# Tuning a minibinder against a Holliday junction resolvase

The starting design is an 83-residue minibinder with no reliably predicted position on its target, a Holliday junction resolvase from Hyphomicrobiales. All structures and outcomes here come from computation, not from lab measurements.

Target sequence: MNKPRVRRARRVVDPADIAKGAQAEQAFRTWLDSAVLPHLYVEQSPLTVPVPLRGQIKRPDYLVGIPGVGLIAFDVKAKTVYPEGLIFDVAEVQKLRTFARLFHLTVYFACLDPEGGPQGYWVRLDRLDDVPAVRRGGCLTLTLPLDAAMPVLLTEPFYLAFVRSVAL

Starting binder: SERARKAKVKAEVLHALDVLVRKMGRSENDPEYNKRVGKIVEHFVKELVAYARANGLKVDYSLDIEVDDETADMDIDLKVRIN

Backbone model:
């Protein structure tokens, strides 16, 4: 019986992908700043996670405070849109679900254009609950059809995106 | 069609304004907090109005936000017409 190591060359991230991820987080932060909403950036270093929880929990990037509503959380992803839709790593989704349960927060993926365009998509984490997992290469993935994601434009008011998301 | 697009934008903006006032316009027992929230409300109203105008709609509006220093009550009076 072979136990493949998690030490996977695939975990070595291409520098271009790191830059696209950072660019996406910057774009989302700029959008939040223009909305004049209080928000907190959440530390992402695994060293700031208690040792027993490392590898079990993923923290979203931002907590956004909406007066009269409360906190909502966003994990920002640079995501290519494929013909079949948006593709998510099951392991990442599960860790983020653990965060959402422990903190009793609504969590969204904010899926932004890796090429810096203004078109993005919000996916409420619980919309992935019924999506069947499909193996793609060495990883289990979830594919969400694009019509199940909420389109957003970074050139439109953030609050308009929020109102649309709660109507769903 | 362009008319259908504008009607959708109008409906979305009016709905977002209603949600904004109802959700953010809740008074807390802290007049200074309510005044800070009032500034956020004012900003979002201006953003939503600008969005509607950028989509070719004519918008007339007035917004008056008052916070009573003694009771902390926040009163938001928003009047809006979008054509």
């Amino acid at each position: 019986m072979n136990k493949p190591r998690v030490r996977r060359a695939r975990r070595v991230v291409d520098p271009a992908d790191i830059a696209k991820g950072a660019q996406a987080e910057q774009a989302f932060r700029t959008w939040l700043d223009s909305a004049v909403l209080p928000h907190l950036y959440v530390e992402q270093s695994p060293l700031t996670v208690p040792v027993p929880l490392r590898g079990q929990i993923k923290r979203p990037d931002y907590l956004v405070g909406i007066p009269g509503v409360g906190l909502i959380a966003f994990d920002v992803k640079a995501k290519t849109v494929y013909p079949e839709g948006l593709i998510f790593d099951v392991a990442e989704v599960q860790k983020l679900r653990t965060f959402a349960r422990l903190f009793h927060l609504t969590v969204y993926f904010a899926c932004l254009d890796p090429e810096g365009g203004p078109q993005g998509y919000w996916v409420r984490l619980d919309r992935l609950d019924d999506v069947p997992a499909v193996r793609r290469g060495g990883c289990l993935t979830l594919t969400l059809p694009l019509d199940a994601a909420m389109p957003v434009l970074l050139t439109e008011p953030f609050y308009l995106a929020f109102v649309r998301s709660v109507a769903l | 069609s362009e008319r259908a697009r504008k009607a959708k934008v109008k409906a979305e903006v009016l709905h977002a304004l209603d949600v904004l006032v109802r959700k953010m316009g809740r008074s807390e027992n802290d007049p200074e907090y309510n005044k800070r929230v009032g500034k956020i409300v004012e900003h979002f109203v201006k953003e939503l109005v600008a969005y509607a105008r950028a989509n070719g709609l004519k918008v007339d509006y007035s917004l008056d936000i008052e916070v009573d220093d003694e009771t902390a009550d926040m009163d938001i009076d928003l009047k809006v017409r979008i054509n």

Each round mutates the binder and compares the result with the baseline, the best design so far.

## Round 1: E47P

E47 sits in the binder's second helix, with no dependable contacts to go by. The proline variant is a poorer predicted binder. It also lacks a settled pose, and proline, which cannot donate a backbone hydrogen bond, probably disturbs the helix.

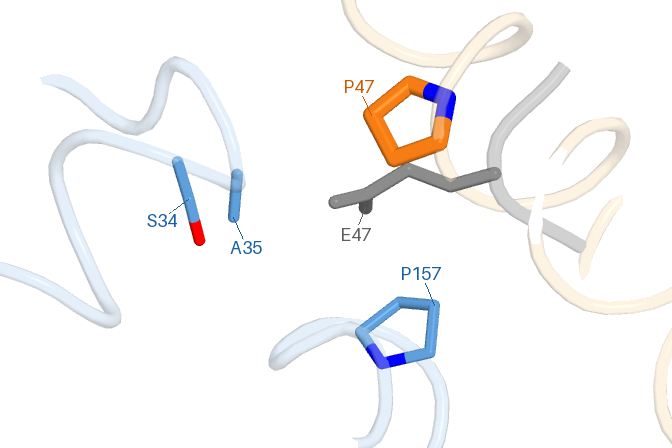
E47P near target S34, A35 and P157, with the old side chain gray, the new one orange and target residues blue. These views use one predicted model apiece and draw its polar contacts as dashes; the text counts only contacts that most of the models share.

## Round 2: L20W

L20, in helix 1, likewise has no established partners. Tryptophan makes a better predicted binder and joins the baseline. A defined pose appears, with W20 against target I66, Y159, F162 and V163 and hydrogen bonded to the Y159 backbone. The broad indole ring likely anchors the helix on this hydrophobic patch.

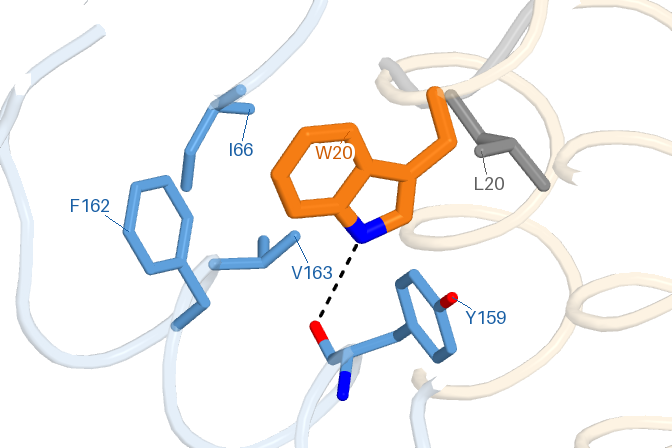
L20W with target I66, Y159, F162 and V163.

## Round 3: F44K

F44, in helix 2, rests against target Y159. With lysine there, the design is a far poorer predicted binder. The pose becomes uncertain, plausibly because a charge is costly to bury against the tyrosine ring.

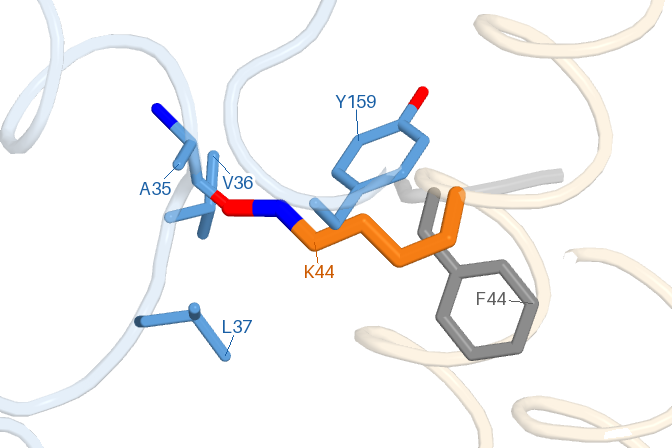
F44K beside target A35, V36, L37 and Y159.

## Round 4: W20A, K23Q, E47M

W20 covers the hydrophobic patch, K23 in helix 1 touches target V69 and L168, and E47 lies on target P157. Changing all three gives a much poorer predicted binder. No clear placement remains. Losing the indole is the obvious suspect, though the effects cannot be separated.

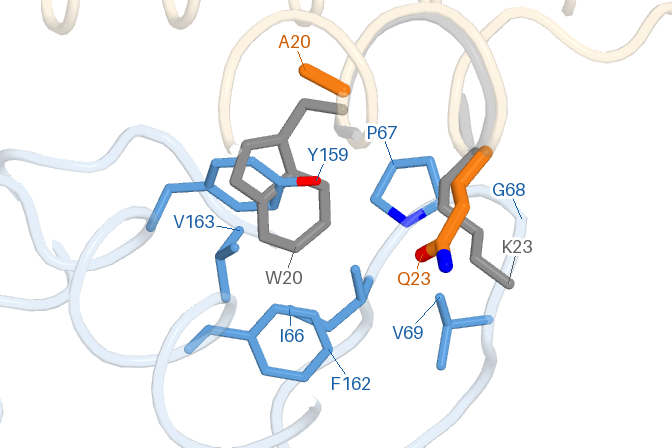
W20A and K23Q with target I66, V69, Y159 and F162.

## Round 5: W20V, E47K

Valine replaces the tryptophan on target I66, Y159, F162 and V163, while lysine reverses the charge beside target P157. This variant is a far poorer predicted binder, with no dependable pose. Valine is hydrophobic but probably too short to span the patch, and the charge reversal may contribute.

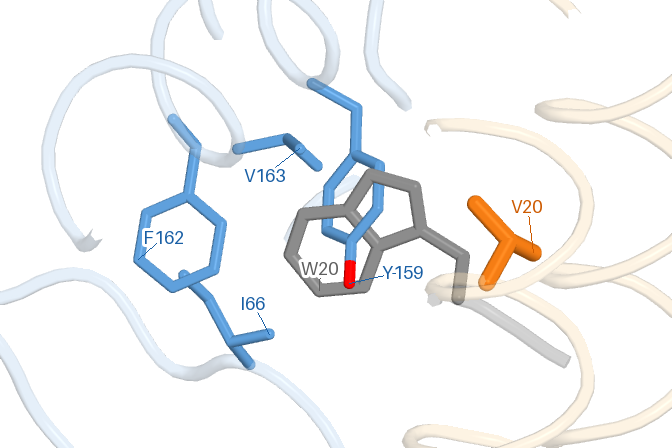
W20V facing target I66, Y159, F162 and V163.

## Round 6: V37A, H43S

In helix 2, V37 touches target P67, while H43 lies on target A35 and V36 and hydrogen bonds to the S34 backbone. Shortening both yields a much poorer predicted binder. Its placement is unresolved, perhaps because the smaller side chains cannot reach those partners.

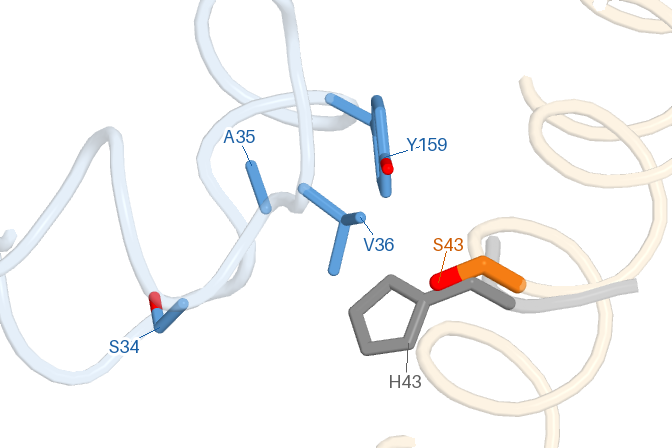
H43S near target S34, A35, V36 and Y159.

## Round 7: W20L, S27P

W20, on the patch around target Y159, reverts to leucine, and proline replaces S27, a loop residue with no consistent target contact. The result is a far poorer predicted binder. This is just the starting sequence plus a proline, so the reversion could account for its similarly undefined pose.

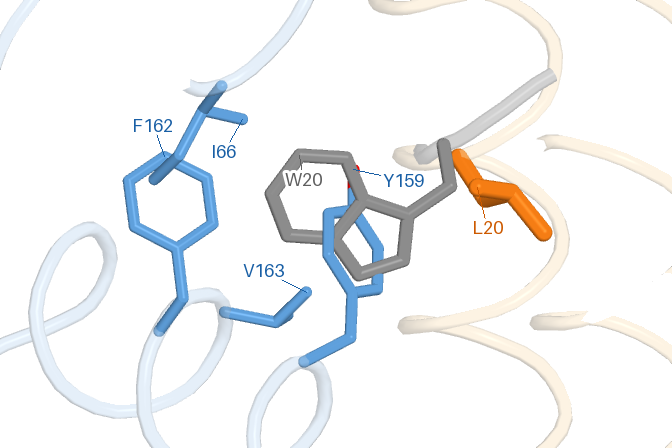
W20L against target I66, Y159, F162 and V163.

## Round 8: K23N, H43Q, Y51F

K23 touches target V69 and L168, and H43 meets target S34 through V36. Y51, in helix 2, lies against target E156, P157 and L160 and hydrogen bonds to E156. The triple mutant is a much poorer predicted binder and has no convincing pose. Phenylalanine lacks the hydrogen-bonding hydroxyl, but either other mutation could matter too.

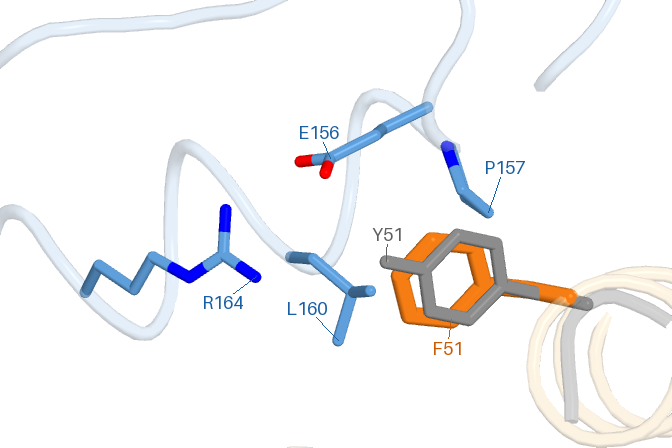
Y51F with target E156, P157, L160 and R164.

## Round 9: K23F, I40M

K23 lies on target V69 and L168, while I40, in helix 2, only grazes target V36, L37, P38, P67 and Y159. Together these mutations make a far better predicted binder, and both are kept.

F23 contacts target I66, V69 and F162, and M40 settles on target L37 and P67. Binder W20 also reaches target L37, H43 meets target Y159, and R26 hydrogen bonds to the target G68 backbone, although V37 leaves target P67. The ring probably extends the hydrophobic cluster around W20, while flexible methionine may fit better than branched isoleucine. This round cannot divide the credit.

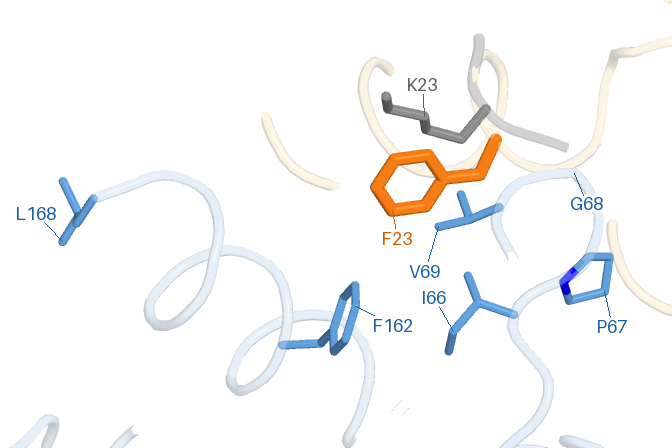
K23F among target I66, V69, F162 and L168.

## Round 10: F23L, F44Y, E47R

F23 sits on target I66, V69 and F162, and both F44 and E47 now touch target Y159. The combination is a far poorer predicted binder.

L23 loses target I66. Y44 and R47 gain hydrogen bonds to the backbones of target V36 and S34, respectively, but M40 slips off target L37 and H43 off target A35 and Y159. The new bonds apparently do not repay the disturbed packing.

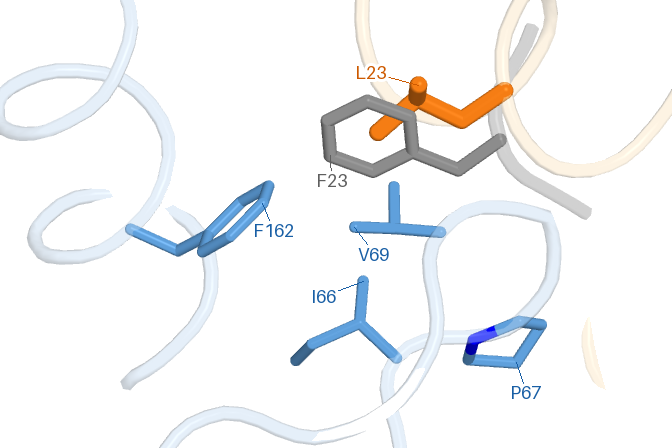
F23L beside target I66, P67, V69 and F162.

## Round 11: R26E, L48S, Y51Q

Loop residue R26 bonds to the target G68 backbone. L48, in helix 2, covers target P157, Y159 and L160, next to Y51 on target E156, P157 and L160. Replacing them produces a much poorer predicted binder with no settled position. Serine and glutamine likely offer too little nonpolar surface, and glutamate cannot donate arginine's hydrogen bond.

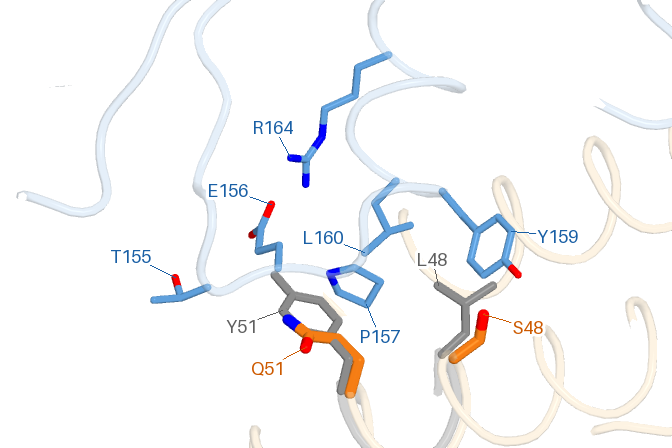
Y51Q and L48S near target E156, P157, Y159 and L160.

## Round 12: W20L, P31A

W20 now spans target L37, I66, Y159 and F162, whereas P31, early in helix 2, has no regular target partner. This pair gives a far poorer predicted binder.

L20 keeps only target Y159, and A31 stays off the interface. Binder A16, M24 and F44 pick up target V163, Y159 and L37, respectively, but F23 loses target I66 and H43 loses target A35 and Y159. The smaller residue at 20 seems to reshuffle the packing.

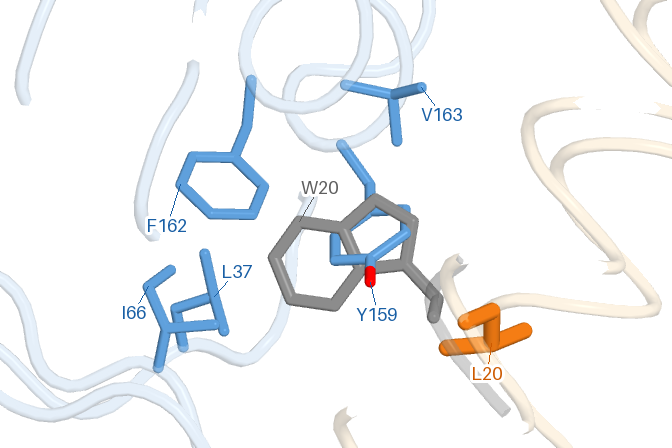
W20L with target L37, I66, Y159 and F162.

## Round 13: F23K

Lysine returns in place of the ring on target I66, V69 and F162. On its own, that makes a much poorer predicted binder. K23 retains just target V69, and W20 loses target L37. So the phenylalanine matters in this background, probably by completing the hydrophobic cluster, and M40 does not make up for its absence.

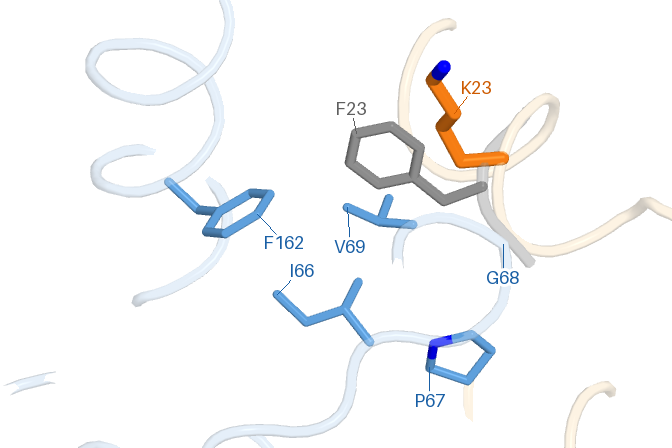
F23K next to target I66, V69 and F162.

## Round 14: W20L

This time the only mutation is at W20, which touches target L37, I66, Y159 and F162. The variant is a far poorer predicted binder, so round 12's decline does not require P31A.

L20 again holds only target Y159, and A16, M24 and F44 make the same new contacts. F23 comes away from target I66, V69 and F162 altogether, suggesting that the tryptophan helps seat it.

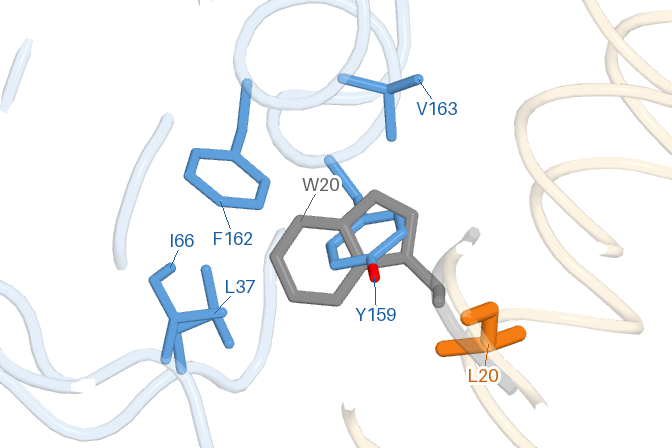
W20L amid target L37, I66, Y159, F162 and V163.

## Round 15: W20L, F23K, F44T

W20 and F23, which share target I66 and F162, both revert, and threonine replaces F44 on target Y159. The outcome is a better predicted binder, and all three mutations enter the baseline.

L20 and T44 touch target Y159, and K23 touches target V69. Binder A16 gains target V163, M24 gains target Y159 and V37 regains target P67. Meanwhile M40 leaves target L37 and P67, and H43 leaves target Y159.

Each reversion hurt alone, so these positions evidently depend on one another. Perhaps a small, uncharged residue at 44 lets the slimmer helices sit differently around target Y159. However, F44T is never tested alone, and the contacts do not fully explain the gain.

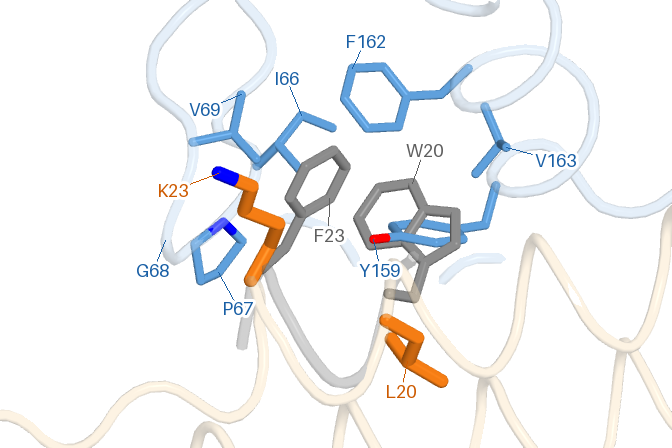
F23K and W20L with target I66, V69, Y159 and F162.

## Round 16: Y51R

Y51 rests on target E156, P157 and L160, and its hydrogen bond now goes to target R164. Arginine here makes a far poorer predicted binder. The pose is no longer defined. Although it could pair with target E156, arginine gives up the ring and may repel target R164.

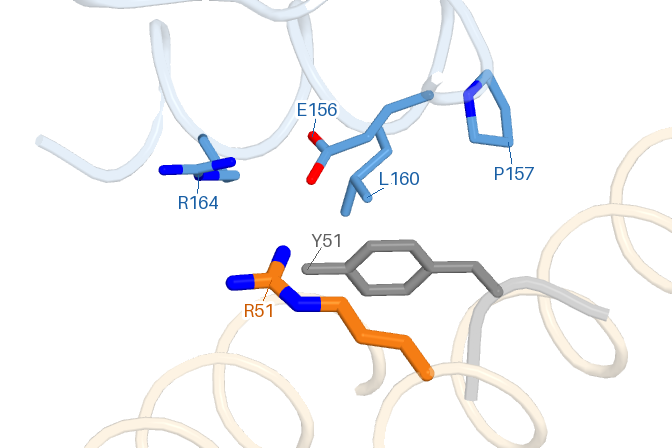
Y51R near target E156, P157, L160 and R164.

## Round 17: V19A

V19, in helix 1, contacts target V163. Trimming it to alanine leaves a poorer predicted binder. A19 touches target L168 instead, and the L20 backbone gains a hydrogen bond to target Y159. Neither seems to replace valine's nonpolar fit against V163.

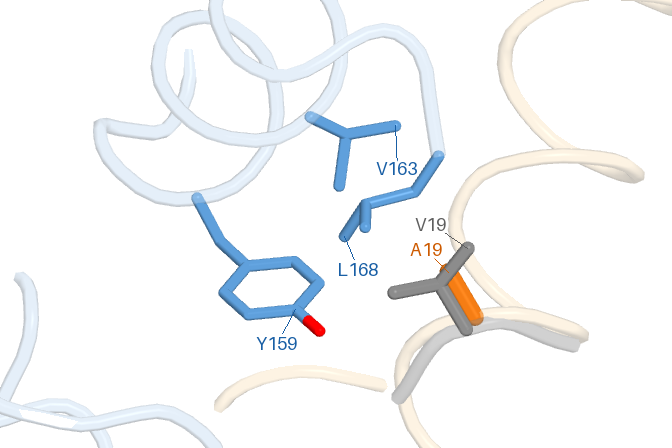
V19A with target Y159, V163 and L168.

## Round 18: R26I, Y51Q

R26 now only brushes target G68, while Y51 lies on target E156, P157 and L160 and bonds to target R164. The double mutant is a much poorer predicted binder, without a reliable pose. Losing the tyrosine is the likelier cause, given how little R26 touches, but that is an inference.

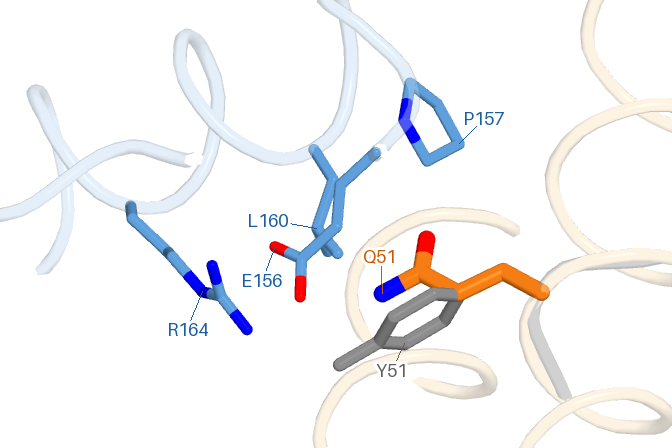
Y51Q, overlaid on the baseline's pose, with target E156, P157, L160 and R164.

## What this target wants

The best design comes from round 15. It is a far better predicted binder than the start and has a confidently modelled interface, yet differs only by I40M and F44T.

Final binder: SERARKAKVKAEVLHALDVLVRKMGRSENDPEYNKRVGKMVEHTVKELVAYARANGLKVDYSLDIEVDDETADMDIDLKVRIN

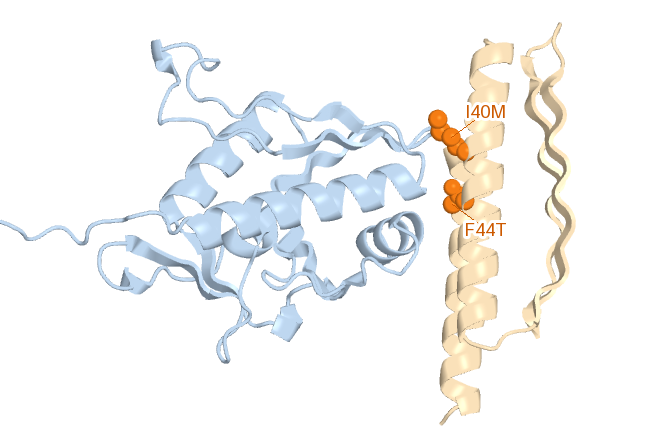
The final complex, with the target pale blue, the binder pale orange and side chains that differ from the start as orange spheres.

The predictions favor mostly nonpolar coverage of target P157, Y159, L160 and V163. Binder L20, M24 and T44 surround Y159, A16 and V19 cover V163, and E47, L48 and Y51 gather on P157. Keep valine rather than alanine at 19, and tyrosine at 51, where it offers both a ring and a hydrogen bond. Every variant lacking that tyrosine loses its pose.

The target's loops are met by binder K23 on V69, M24 and V37 on P67, and M40 on P38. Polar groups complete the interface: binder H43 bonds to the target S34 backbone, and binder E12 forms a salt bridge with target R164.

Binder positions 20, 23 and 44 are best chosen together. With F44, the predictions favor W20 and F23, but L20, K23 and compact T44 do better still, with M40 present in both cases. They disfavor proline at 47, lysine at 44, arginine at 51, and removing just one ring from the W20 and F23 pair.